Nanobody edits against an MmcQ/YjbR family protein from Actinomadura

A helical glutamate, met by both a tyrosine and an arginine of the starting nanobody, marks an acidic site on the target, a putative DNA-binding protein of the MmcQ/YjbR family from Actinomadura. All structures and binding effects described here are computed, not measured.

Target sequence: MKPETVAQHCLSLPDGTEDFPFGPQPAVYKTGGKIFALLAEDADPPRVSLKLPPDEVEALKAQYPATVLPGYHLNKRHWVTVLLEGDLDDEEILTLIDASHETVIQAIPKTRRPPSAR

Starting nanobody: QVQLQESGGGLVQPGGSLRLSCAASGDISRLLTMGWYRQSPGKQRELVATIYIRIGKDHVYSVKGRFTISRENAKNAWYLQMNSLKPEDTGVYYCHARVRGSPNSWGQGTQVTVSS

Folding the sequences together gives this model.
């Protein structure tokens, strides 16, 4: 998958913005002020770090250990790094980006009804 | 918004099998995942199995090798086949959906009791 496709997709999501808070790389994508993706296009292979529920983080790493790696310089419980060249196709990677964006939006929870049984 | 309704829970002997069903209704066009969670007494809710819907093939993750999640597209229904059940599988099983642009959806839960 080309890094430009990742960037275009991140910017297409609701309230998606791009920033470079750490210098030229990685590109950082935010929604509602929260990071949902970090794109390291200068890495070999290029890769994107995504925020997912901890149970899904563990499941994806177990099923795709060569392509879905622990979050680099990020909380490894909530973040994975996905290689853009591996055993996930473009549609699968786009779905994970969508899932990360949704994970971040759902983590703005005071405007959402919390589960009463917790 | 998506509504979920579970069925198929009950009492089963160790070594037995049980099939849970989850029917989804509402705006299902924006589904990201469907899955099954369980909560045992005194424990936190844990993922049992999940499917990523939008991927051009069903990617099924199961943290228990004895459990299989499957999808019936024509009915917007998901199943958890549970085999070789053990007493530690006792708990409340919840169907769960992640939906783009909506709060996560939970079923009300169905009790599974594995007892001799």
């Amino acid at each position: 998958m080309k890094p430009e496709t990742v960037a275009q997709h991140c910017l297409s999501l609701p309230d998606g913005t791009e920033d470079f808070p750490f210098g030229p790389q990685p590109a950082v994508y935010k929604t509602g002020g929260k990071i949902f993706a970090l794109l390291a296009e200068d890495a070999d292979p290029p890769r994107v770090s995504l925020k997912l529920p901890p149970d899904e983080v563990e499941a994806l790493k177990a099923q795709y250990p060569a392509t879905v790696l622990p979050g680099y310089h990020l909380n490894k419980r909530h973040w994975v790094t996905v290689l853009l060249e591996g055993d996930l196709d473009d549609e699968e990677i786009l779905t994970l980006i969508d899932a990360s964006h949704e994970t971040v939006i759902q983590a703005i929870p005071k405007t959402r009804r919390p589960p009463s049984a917790r | 918004q998506v509504q979920l309704q579970e069925s198929g829970g009950g009492l089963v002997q160790p070594g037995g099998s049980l099939r849970l069903s989850c029917a989804a209704s509402g705006d299902i066009s924006r589904l990201l995942t469907m899955g099954w969670y369980r909560q045992s007494p005194g424990k936190q809710r844990e993922l049992v199995a999940t499917i990523y819907i939008r991927i051009g093939k069903d990617h099924v993750y199961s943290v228990k090798g004895r459990f299989t999640i499957s999808r019936e597209n024509a009915k917007n229904a998901w199943y958890l086949q549970m085999n070789s059940l053990k007493p530690e599988d006792t708990g409340v099983y919840y169907c769960h959906a992640r939906v783009r642009g909506s709060p996560n959806s939970w079923g009300q839960g169905t009790q599974v009791t594995v007892s001799s």

Numbering is sequential along each chain, without an antibody scheme. The glutamate, target E56, forms a hydrogen bond with binder Y52 and a salt bridge with binder R98. Each variant edits the working design, the best nanobody so far, and is compared with it.

Y52S/S102R is predicted to be damaging. In the starting design, Y52 in CDR2 also rests against target L96, and the backbone of S102 in CDR3 hydrogen-bonds to target Q106. Serine probably cannot match tyrosine's reach, but the variant has no reliable placement, and neither edit is isolated.

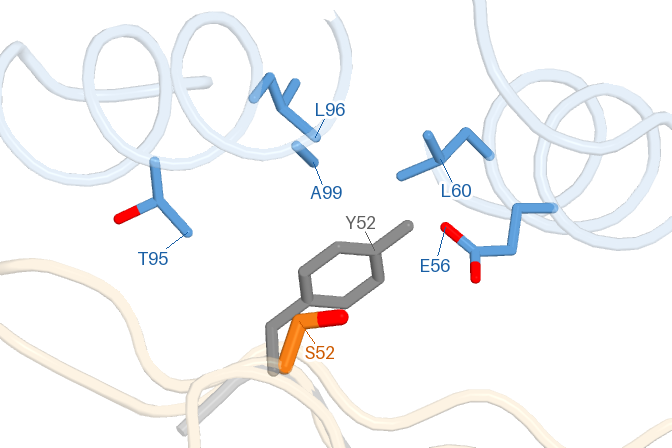
Y52S overlaid on the earlier pose, with the old side chain gray, the new one orange and target residues, including E56 and L96, blue. Only one of the repeated predictions is pictured each time, with dashes for its possible hydrogen bonds; the text goes by what most predictions agree on, which may be fewer bonds.

With I55Y, the modelled interaction gets weaker. The CDR2 isoleucine lies against target E92. A larger ring may fit poorly in this version of the loop, although no dependable complex emerges to show it.

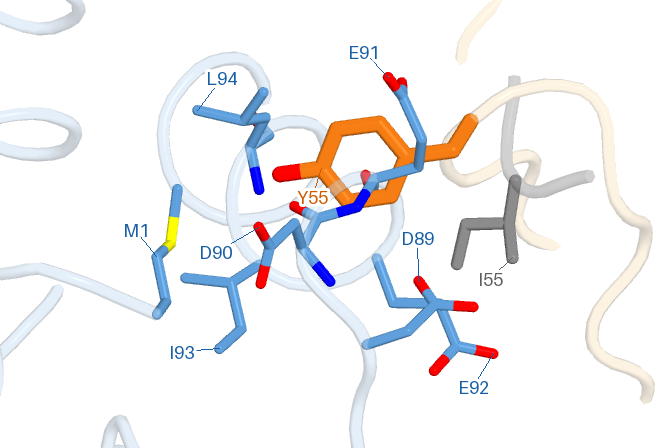
I55Y overlaid on the earlier pose near target E91, E92 and L94.

R98Y/S102Y is predicted to bind more weakly, and its position on the target is uncertain. Besides pairing with E56, R98 in CDR3 contacts target P53 and hydrogen-bonds to T103 and the A99 backbone. Tyrosine lacks arginine's charge and multiple donors, though either edit could be responsible.

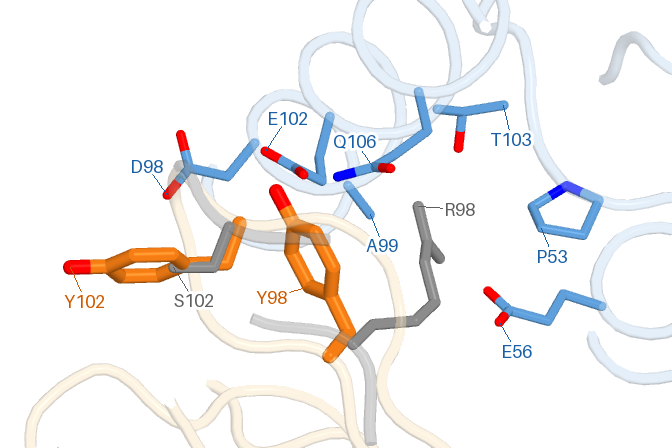
R98Y/S102Y overlaid on the earlier pose near target E56, T103 and Q106.

T33S/V99I weakens the modelled interaction and leaves no trustworthy pose. Binder T33 in CDR1 and V99 in CDR3 only graze target E56 and E102, respectively, so their contacts do not explain the loss.

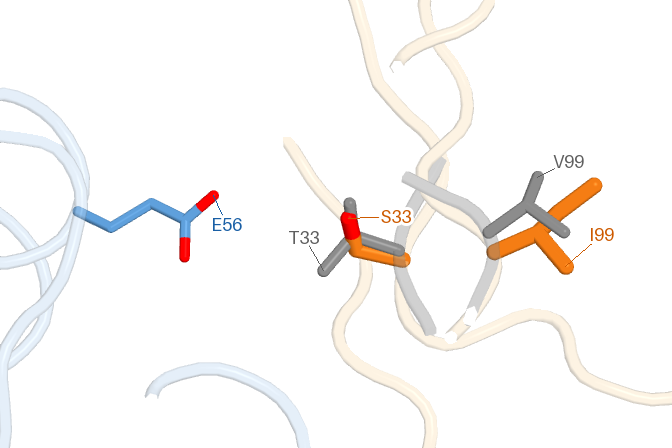
T33S/V99I overlaid on the earlier pose, with target E56.

R54G is predicted to bind much more tightly and becomes the working design. The CDR2 arginine only brushes target E91 and T95, and glycine stays near T95. The gains lie elsewhere: the binder's G56 backbone now hydrogen-bonds to target E91, and its Y61 to target E92. Removing the long side chain may let the loop settle against this helix.

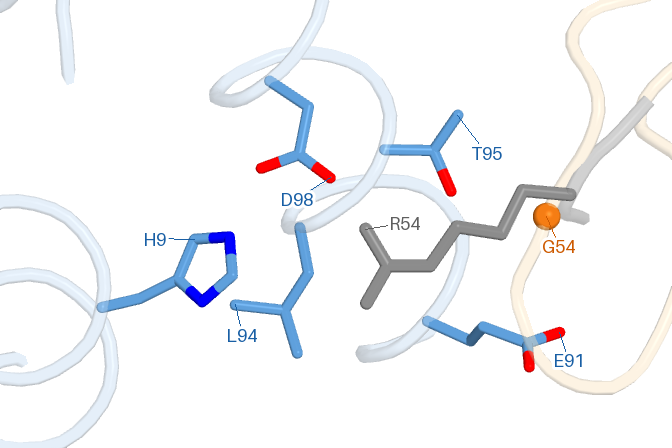
R54G beside target E91, L94 and T95.

Y52I/R100K is predicted to be damaging. Isoleucine touches target L60 but gives up tyrosine's hydrogen bond to E56 and packing with T95, L96 and A99. In CDR3, lysine lies against target E102 without arginine's salt bridge to D98. The nanobody shifts, gaining hydrogen bonds to target D55 and E56 while losing links to D89 and E91.

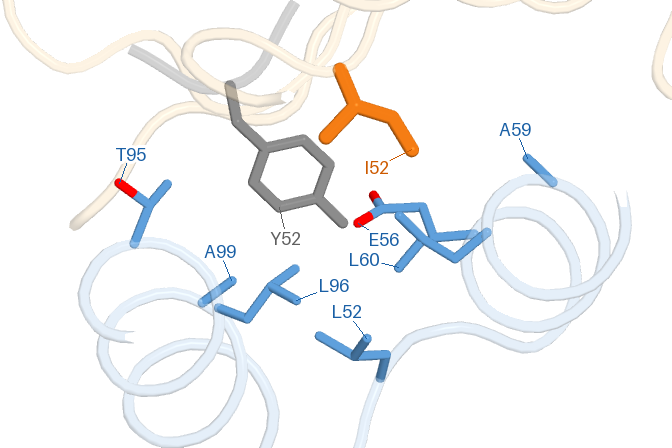
Y52I among target E56, L60 and L96.

R100L makes the modelled interaction weaker. The salt bridge to target D98 gives way to packing against E102, probably a poor exchange because leucine cannot pair with either carboxylate.

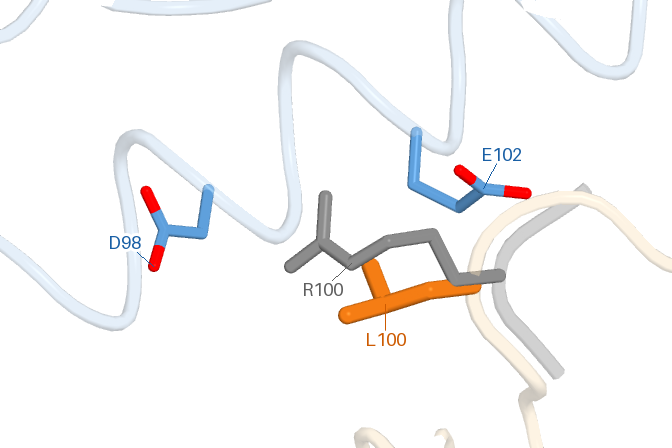
R100L with target D98 and E102.

I55Y/G56R is predicted to be advantageous and is carried forward. Where isoleucine skimmed target E91, Y55 packs against E91 and L94, hydrogen-bonds to D98 and bonds to E91 through its backbone. R56 keeps glycine's backbone bond to target E91 and adds packing, while binder H59 also bonds to E91. The contrast with I55Y alone could reflect G54, R56 or both.

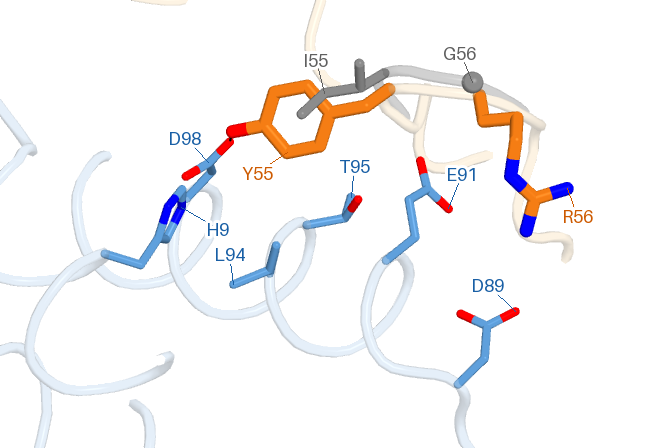
I55Y/G56R beside target E91, L94 and D98.

R98L/G101Y is predicted to bind far more weakly. Leucine rests against target A99 and E102 without arginine's polar bonds, and binder Y55 loses target L94 and D98. Y101 keeps its backbone bond to target E102 and reaches P14, S116 and A117, but the added contacts evidently do not compensate.

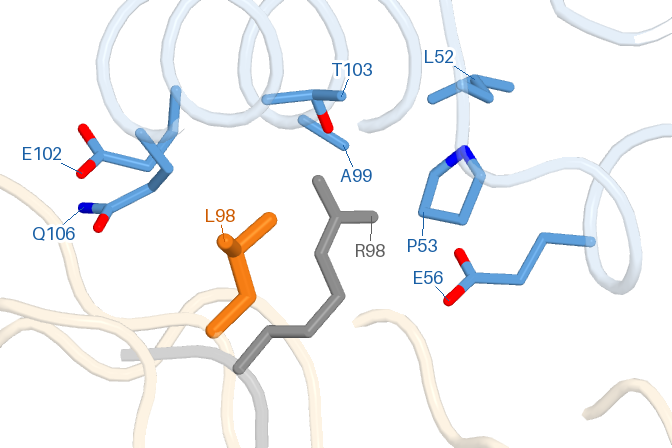
R98L among target E56, A99 and E102.

With R100F, the modelled interaction gets weaker. The ring lies against target D98 and E102, but the D98 salt bridge is gone. As with leucine, nonpolar contact seems an inadequate substitute for charge pairing.

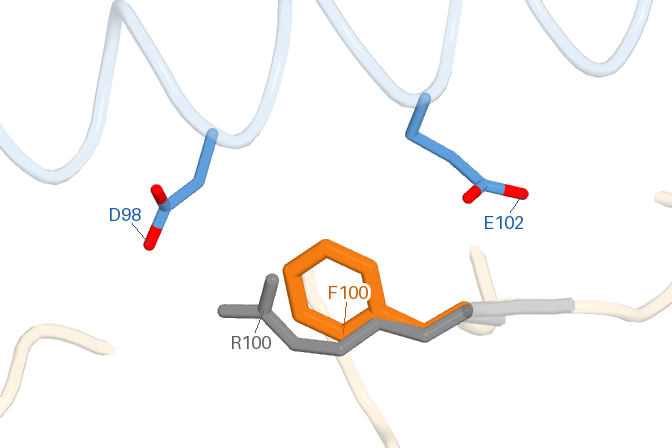
R100F with target D98 and E102.

H59R/G101S is predicted to be severely damaging. In CDR2, histidine's hydrogen bond to target E91 and packing with T95 give way to arginine's bond to Y64 and salt bridge to E92. Binder Y61 loses its own bond to E92, perhaps through competition. S101 retains the backbone bond to target E102, but could strain a loop suited to glycine.

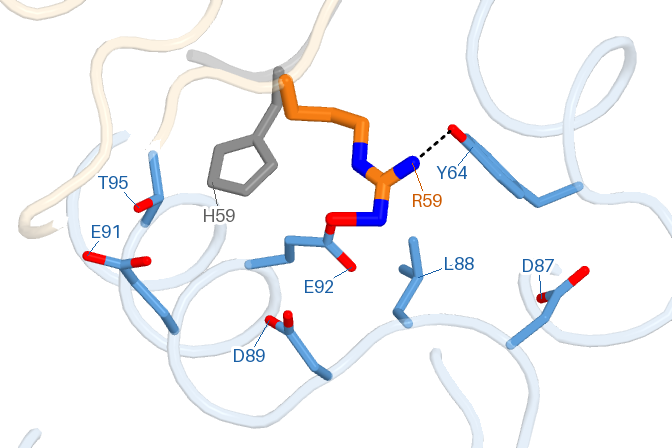
H59R among target Y64, E91 and E92.

R98L alone is predicted to bind more weakly. Leucine again trades the bonds to target E56, A99 and T103 for packing, and binder Y55 again loses target L94 and D98, despite a new bond from binder Y37 to E56. The larger loss with R98L/G101Y suggests that G101Y carries its own cost.

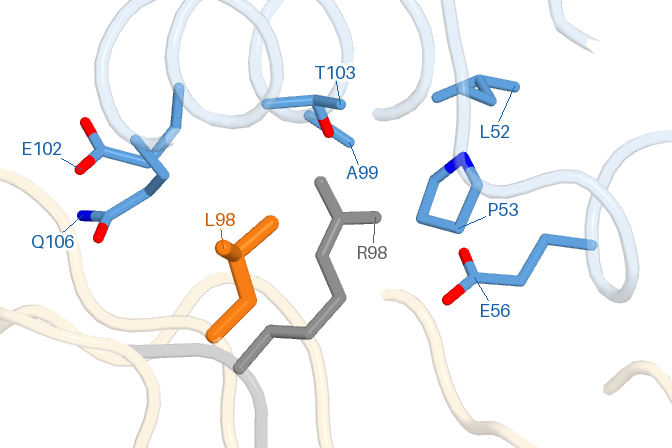
R98L with target P53, E56 and T103.

G54K makes the modelled interaction much weaker, with no convincing placement. Glycine makes only glancing contact with target E91 and T95, so its value probably lies in its small size or backbone freedom. A nearby glutamate does not guarantee that a positive charge will help.

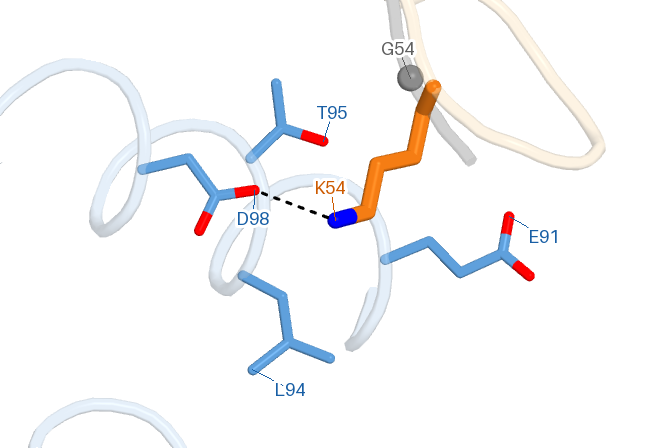
G54K near target E91 and T95.

P103D/N104D makes the modelled interaction stronger and joins the working design. Before and after, CDR3 position 103 only grazes target Q106, and position 104 has no lasting target contact. The contacts do not explain the gain, and neither edit can be credited alone.

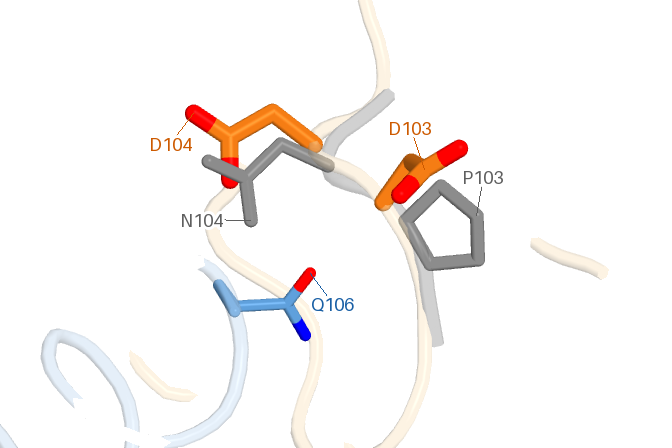
P103D/N104D near target Q106.

G54R/R100K is predicted to be strongly damaging, and the pose becomes unreliable. In this working design, R100 merely brushes target E102, as G54 does target E91 and T95. The restored arginine is a plausible cause, given the other results at position 54, but lysine may contribute.

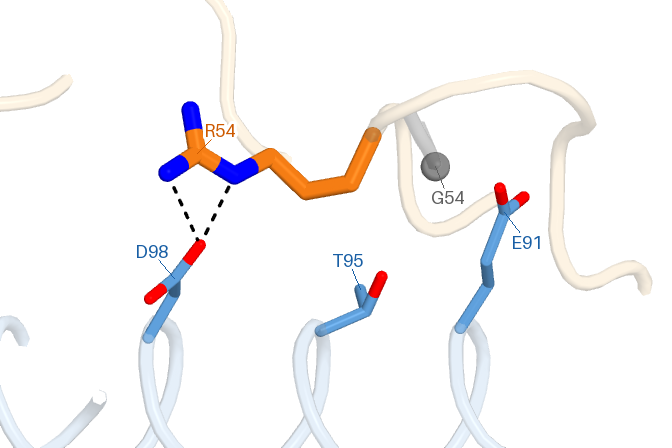
G54R near target E91, T95 and D98.

R30L/Y52Q is predicted to bind much more weakly. In CDR1, leucine loses a faint contact with target R118. Glutamine keeps only target T95 from tyrosine's partners, dropping E56, L96 and A99, and the binder's L32 and S62 lose target A99 and Q63, respectively. This suggests that tyrosine's ring and hydroxyl both matter, although the edits are not separated.

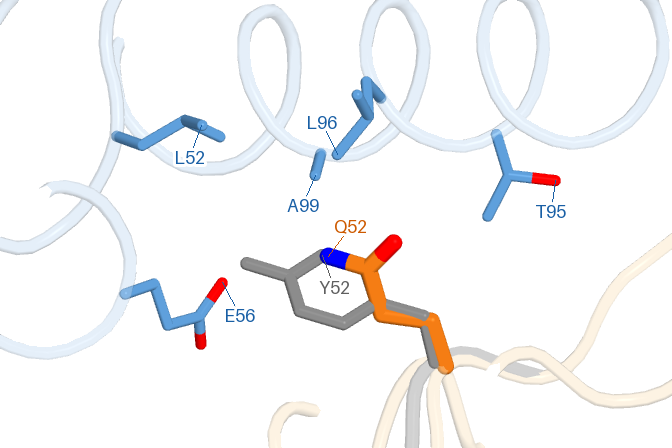
Y52Q among target E56, T95, L96 and A99.

With L32P/R100N, the modelled interaction gets far weaker and no credible pose remains. L32 in CDR1 had packed against target A99 and E102, while R100 had only skimmed E102. Proline may remove that packing and distort the loop, but its share of the loss is unknown.

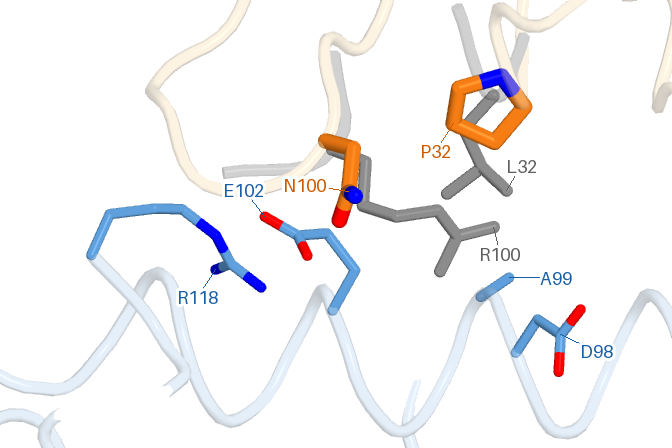
L32P/R100N overlaid on the earlier pose near target D98, A99 and E102.

The best design overall carries R54G/I55Y/G56R/P103D/N104D. Its interface is confidently modelled, and it is predicted to bind much more tightly than the starting nanobody.

Final sequence: QVQLQESGGGLVQPGGSLRLSCAASGDISRLLTMGWYRQSPGKQRELVATIYIGYRKDHVYSVKGRFTISRENAKNAWYLQMNSLKPEDTGVYYCHARVRGSDDSWGQGTQVTVSS

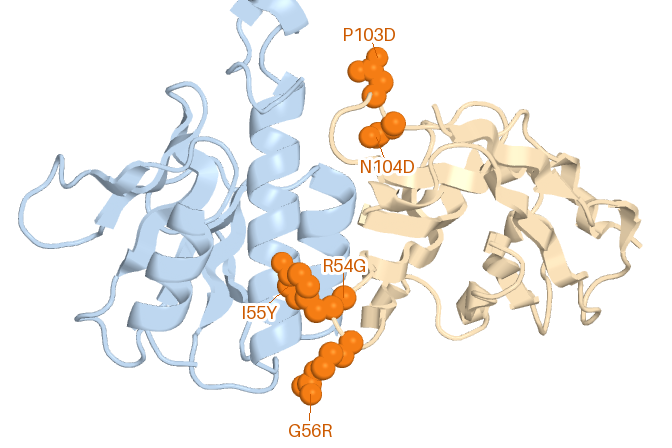
The final complex, with the target pale blue, the binder pale orange and side chains that differ from the start as orange spheres.

The predictions favor a binder that meets this acidic surface with well-placed hydrogen-bond donors. Around target E56, they favor tyrosine at binder position 52, combining a hydrogen bond with broad packing, and arginine at 98, combining a salt bridge with bonds to target A99 and T103. Along target D89 to D98, they favor glycine at binder position 54, the Y55/R56 pair and histidine at 59, with binder K57 bridging to D89.

The binder's nonpolar L32 packs against target A99 and E102, its aromatic framework residue Y61 covers target L60 and Y64, and its G101 and S102 backbones bond to target E102 and Q106. Arginine remains preferred at binder position 100, as does the aspartate pair at 103 and 104. The predictions argue against long basic side chains at 54, nonpolar replacements for R98 or R100 and, on the evidence of paired edits, replacing L32, Y52, H59 or G101.